The antibody Fv in this run covered a mostly helical surface of a phage gp6-like head-tail connector protein, where aliphatic and aromatic side chains lay among polar ones, with loops at the edges. All structures and binding outcomes were computational predictions, and nothing was measured in the lab.

Target: MWPTLSDCKAQCNIDDDNSFDDGVLVTYLFAAKNHIAVTLNRKIVDKTSDIINENDLALDTGAGDSLRLALLLIVGHWYLNRESTSTLTVKEVPMSFNALLQPYRVY

Starting Fv: VH: QVQLVESGPALVKPTQTLTLTCSFSGFSLSIDDINVSWIRQPPGKALEWLALILDSDDKVYSSSLKTRLTISKDTSKSQVVLTMTNMDPVDTATYYCARELFGDNGFEPGADLWGRGTLVTVSS VL: QPVLTQPPSASGTPGQRVTISCSGSSSNIGSNTVSWYQQVPGTAPKLLIYGNSKRPSGVPDRFSGSKSATSASLAISGLQSEDEADYYCAAQDESLGDFRVFGGGTKLTVL

Numbering is sequential along each chain. Antibody residues are marked heavy or light, and unmarked ones belong to the target. Each variant was built on, and compared with, the template, meaning the best design up to that point.

The run began with valine in place of heavy Leu54 and asparagine in place of heavy Phe102, in CDR-H2 and CDR-H3. Both original residues packed against Val26 and Phe30. The calculation disfavored the pair. The pose shifted, both positions lost Val26, and heavy Asp58 let go of Leu5. Although the asparagine reached Ala31 and Asn34, shrinking two hydrophobic side chains probably left the patch poorly covered.

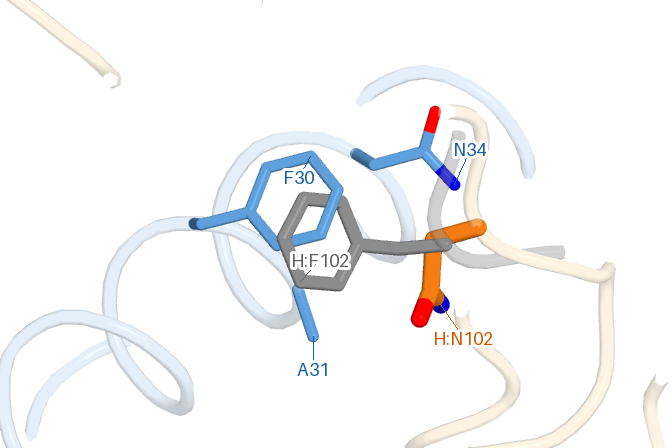
Asparagine in place of heavy Phe102 near Phe30, Ala31 and Asn34, with the old binder laid onto the new pose (old side chain gray, new orange, target blue). In every panel, a dashed line is a polar contact in that particular model; the text follows the consensus of the predictions, so the two can differ.

Next came arginine in place of heavy Ser56, which grazed Lys33, with proline in place of heavy Asp104, whose backbone hydrogen-bonded to Asn34. Predicted affinity decreased sharply, and no reliable pose emerged. A positive charge near Lys33 or a constrained CDR-H3 backbone could each have been responsible.

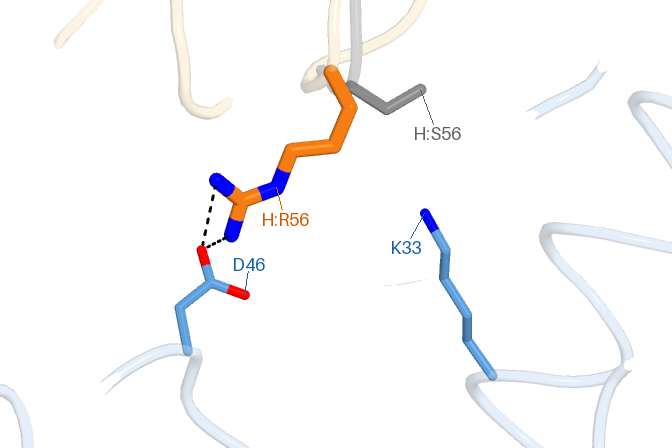
Arginine in place of heavy Ser56, with Lys33 and Asp46.

Another variant had methionine in place of heavy Phe107, the CDR-H3 ring lying against Tyr28, Ala31, Trp78 and Val90. It was disfavored by the calculation. Methionine kept the first three partners and added Thr27 but lost Val90, perhaps because a flexible chain fitted this aromatic-lined site less well than a ring.

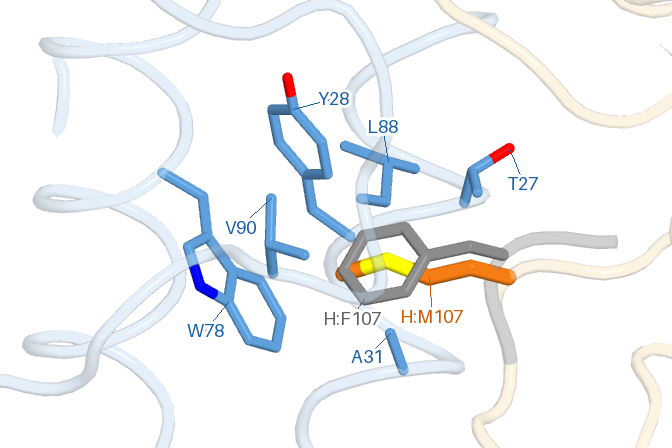
Methionine in place of heavy Phe107, among Tyr28, Ala31, Trp78 and Val90.

Tyrosine in place of heavy Asp58 was paired with leucine in place of heavy Asp104. The first aspartate lay against Leu5 and hydrogen-bonded to its backbone, while the second made the backbone bond to Asn34. Predicted affinity fell steeply, leaving no trustworthy pose. Either edit might have disrupted a polar anchor at the edge of the site.

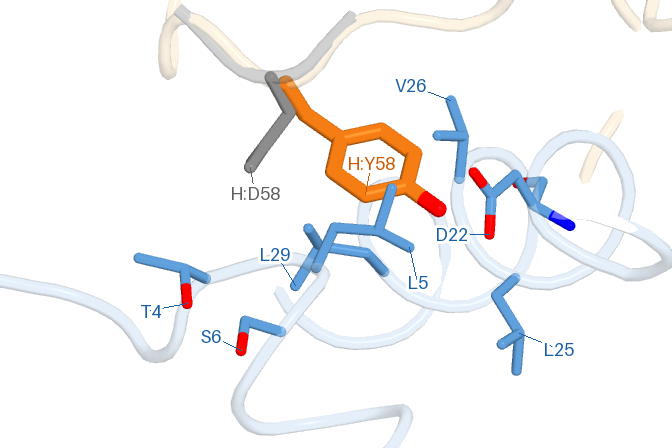
Tyrosine in place of heavy Asp58, laid onto the earlier pose near Thr4, Leu5 and Val26.

Leucine was then put in place of both heavy Asp55, which touched Phe30, and heavy Phe102, which touched Val26 and Phe30. The calculation strongly disfavored this variant and could not place it with confidence. Hydrophobicity alone was apparently not enough around Phe30, though the two edits could not be separated.

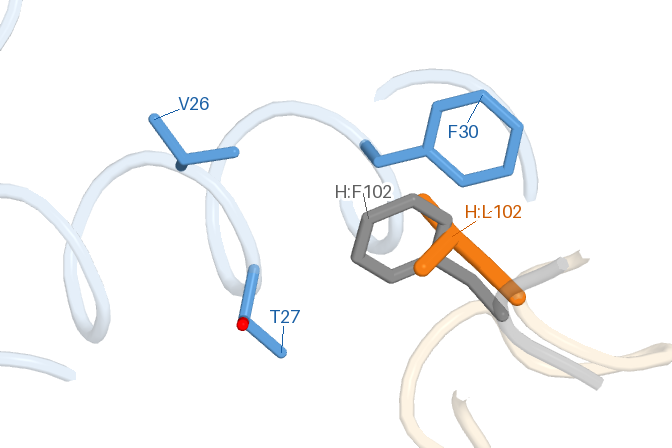
Leucine in place of heavy Phe102, with Val26, Thr27 and Phe30.

A single edit put isoleucine in place of heavy Gly106, which skimmed Thr27, Phe30, Ala31 and Asn34. There was a large decrease in predicted affinity, with no dependable pose. The loop probably ran too close to the helix for a branched side chain, or needed a backbone conformation that glycine allows.

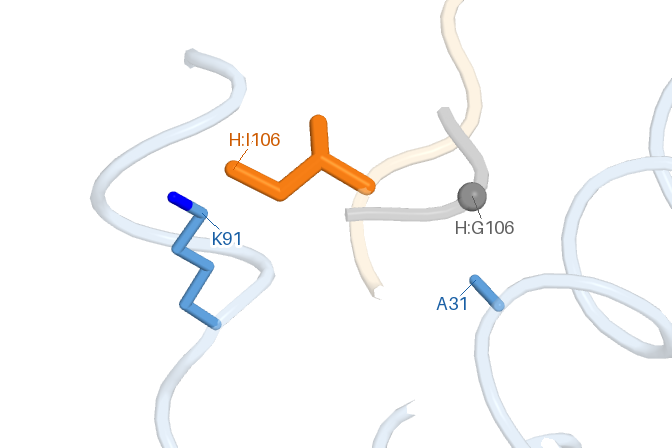
Isoleucine in place of heavy Gly106, laid onto the earlier pose beside Ala31 and Lys91.

In CDR-L3, leucine was tried in place of light Gln92, which rested on Val24 and hydrogen-bonded to Thr27 and the Gly23 backbone. Predicted affinity increased, and this variant became the template. Leucine gave up both bonds and packed against Gly23 and Val24. A glycine leaves a helix surface exposed, which may have suited a nonpolar partner.

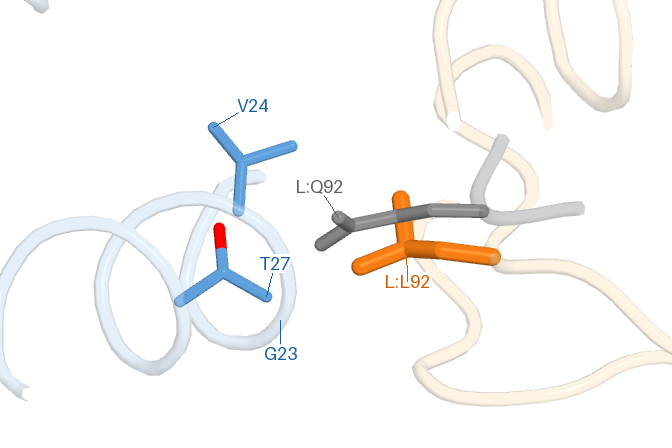
Leucine in place of light Gln92, with Gly23, Val24 and Thr27.

Asparagine in place of heavy Ser56 followed, at a position with no consistent target contact in this template. The calculation favored it, so it was carried forward. The asparagine only brushed Pro3, Thr4 and Leu29, while heavy Phe102 traded Val26 for Thr27 and light Phe99 picked up Val26. The benefit may have come from this repacking more than from the amide itself.

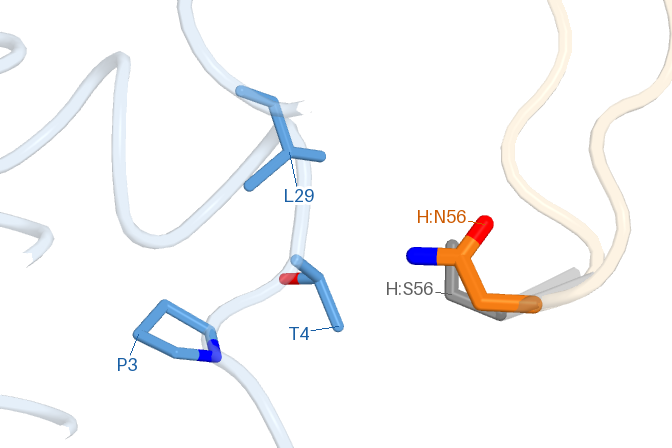
Asparagine in place of heavy Ser56, near Pro3, Thr4 and Leu29.

Valine in place of heavy Phe102 altered the residue now lying on Thr27 and Phe30. Predicted affinity dropped greatly. Valine retained only Phe30, the pose moved, heavy Phe107 lost Trp78, and light Phe99 lost Gly23 and Val26. The ring seemed to seat both CDR3 loops, consistent with the two earlier paired variants that removed it.

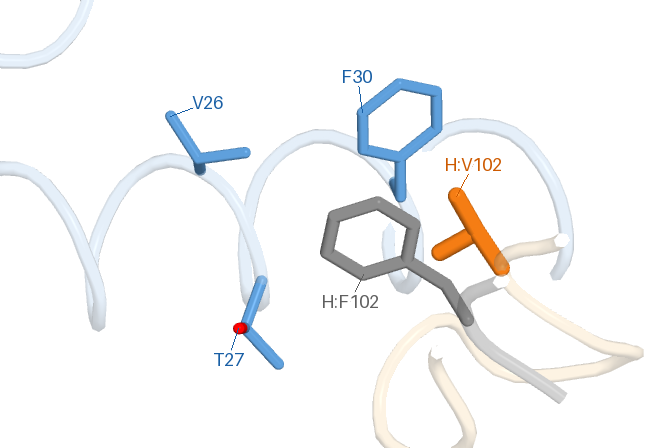
Valine in place of heavy Phe102, with Val26, Thr27 and Phe30.

Two CDR-H3 edits came together: serine in place of heavy Asn105, which lightly touched Ala31, Asn34 and Lys91, and leucine in place of heavy Ala111, which had no regular target contact. The pair was favored by the calculation and joined the template. Serine still grazed Ala31 and Asn34, and leucine made no lasting contact. Heavy Phe102 regained Val26, while heavy Val60 and light Phe99 lost it. An effect on loop shape was plausible, but the contacts singled out neither edit.

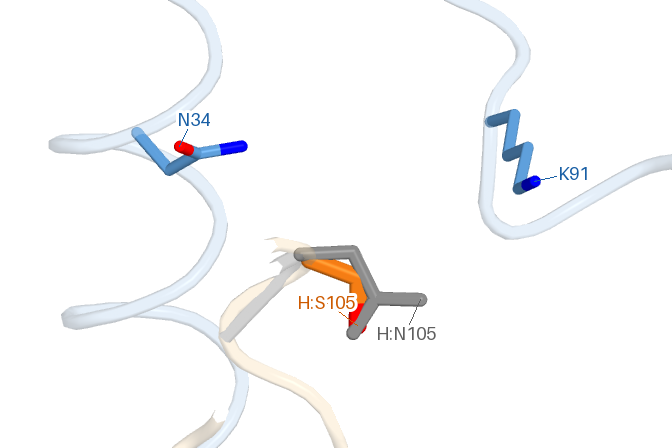
Serine in place of heavy Asn105, with Asn34 and Lys91.

Glutamine in place of light Leu92, which covered Gly23 and Val24, restored the starting residue. Predicted affinity was essentially unchanged, and the template kept leucine. The hydrogen bonds to Gly23 and Thr27 returned, and heavy Gly103 gained a backbone bond to Asn34. In this background, polar bonding and nonpolar packing seemed interchangeable, so leucine's earlier advantage may have depended on context.

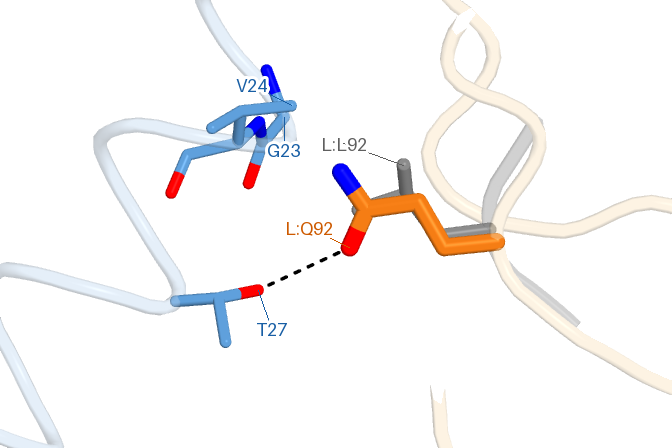
Glutamine in place of light Leu92, with Gly23, Val24 and Thr27.

In CDR-H1, glutamine went in place of heavy Asn35, by then only just in contact with Phe30. The calculation was indifferent, and the edit was not kept. The longer side chain packed against Phe30, but heavy Phe102 lost Thr27, possibly offsetting any gain.

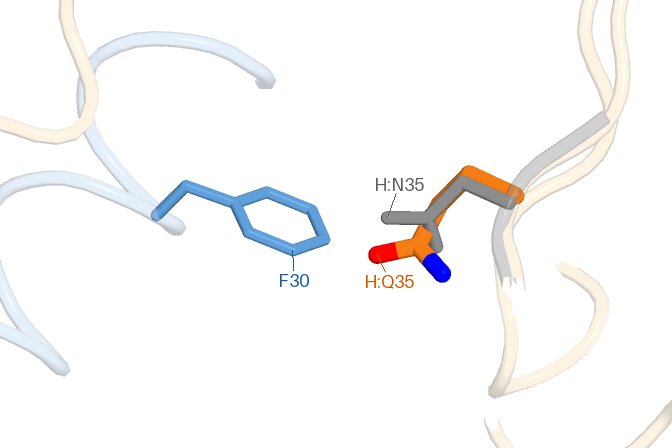
Glutamine in place of heavy Asn35, beside Phe30.

Alanine in place of heavy Phe107, still nestled among Tyr28, Ala31, Trp78 and Val90, was combined with arginine in place of light Glu94, which rested on Val24. Predicted affinity held about level, and the template stood. Alanine merely skimmed Thr27 and Ala31. Arginine kept Val24 and formed a salt bridge with Glu83, though close to the like charge of Arg82. That bridge may have compensated for the missing ring, or the ring may have mattered less than the methionine variant suggested; neither edit was tested alone.

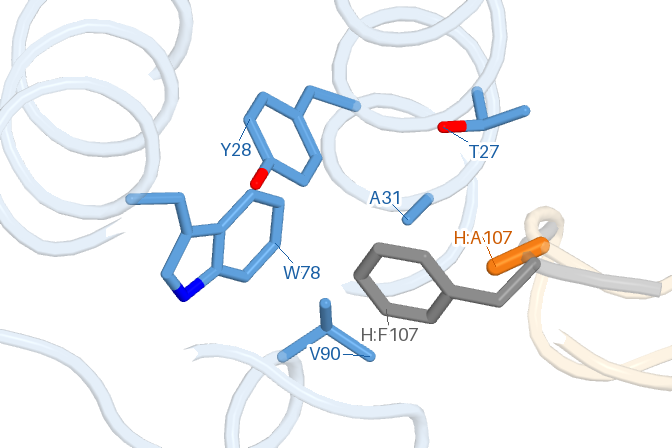
Alanine in place of heavy Phe107, with Tyr28, Ala31, Trp78 and Val90.

Arginine was also tried in place of light Gly97, a CDR-L3 residue in slight contact with Phe20. This variant was disfavored by the calculation. Arginine packed against Phe20, but heavy Phe107 lost Val90. Replacing the glycine may have strained the loop, though the contacts gave no clear explanation.

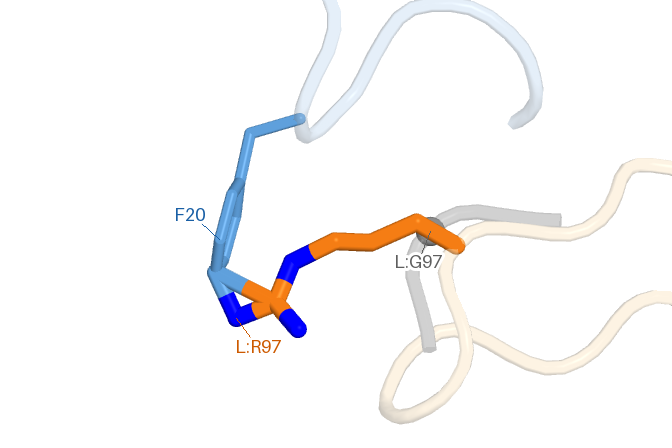
Arginine in place of light Gly97, beside Phe20.

Tyrosine in place of light Leu92 returned to the contact with Gly23 and Val24. Predicted affinity decreased substantially. Tyrosine kept both contacts and added a hydrogen bond to the Val24 backbone, so lost contacts could not account for the result. Since leucine and glutamine were both accommodated, the ring may have been too bulky or rigid.

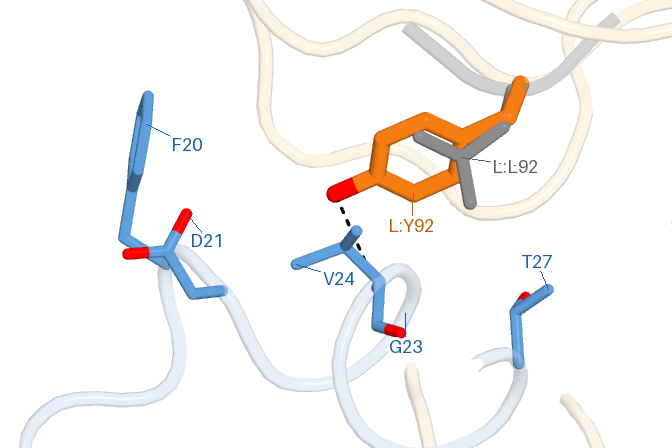
Tyrosine in place of light Leu92, with Phe20, Gly23, Val24 and Thr27.

The best design carried leucine in place of light Gln92, asparagine in place of heavy Ser56, serine in place of heavy Asn105 and leucine in place of heavy Ala111. The calculation favored it strongly over the starting Fv and modelled its interface with confidence.

Final Fv: VH: QVQLVESGPALVKPTQTLTLTCSFSGFSLSIDDINVSWIRQPPGKALEWLALILDNDDKVYSSSLKTRLTISKDTSKSQVVLTMTNMDPVDTATYYCARELFGDSGFEPGLDLWGRGTLVTVSS VL: QPVLTQPPSASGTPGQRVTISCSGSSSNIGSNTVSWYQQVPGTAPKLLIYGNSKRPSGVPDRFSGSKSATSASLAISGLQSEDEADYYCAALDESLGDFRVFGGGTKLTVL

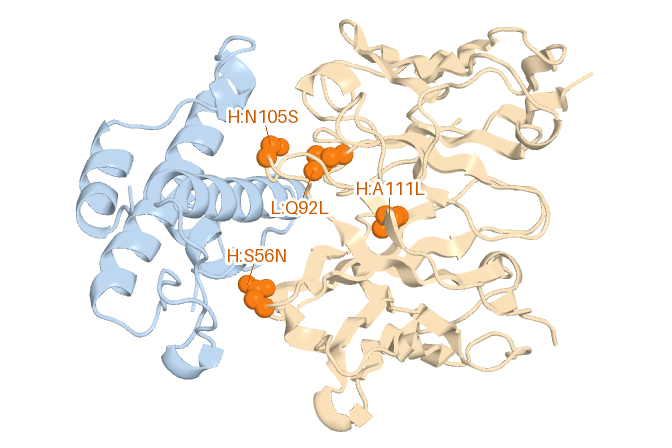
The final complex, target pale blue and binder pale orange, with side chains that differ from the start as orange spheres.

For this target, the predictions favored hydrophobic cover over Val26, Thr27 and Phe30, supplied by an aromatic ring at heavy 102 with heavy Leu54 alongside. Against Tyr28, Ala31, Trp78 and Val90, phenylalanine at heavy 107 was preferred to methionine, though it could be spared when light 94 was arginine. Gly23 and Val24 suited a medium-sized leucine or glutamine at light 92. Around this core, the best model retained hydrogen bonds from heavy Asp58 to Leu5, heavy Lys66 to Ser19 and the heavy Asp104 backbone to Asn34, and favored asparagine at heavy 56. The calculation argued against shrinking heavy Phe102, putting tyrosine at light 92, or loading heavy Gly106 or light Gly97 with a large side chain. Replacing heavy Asp55, Asp58 or Asp104 also looked risky, but those edits were only seen in pairs.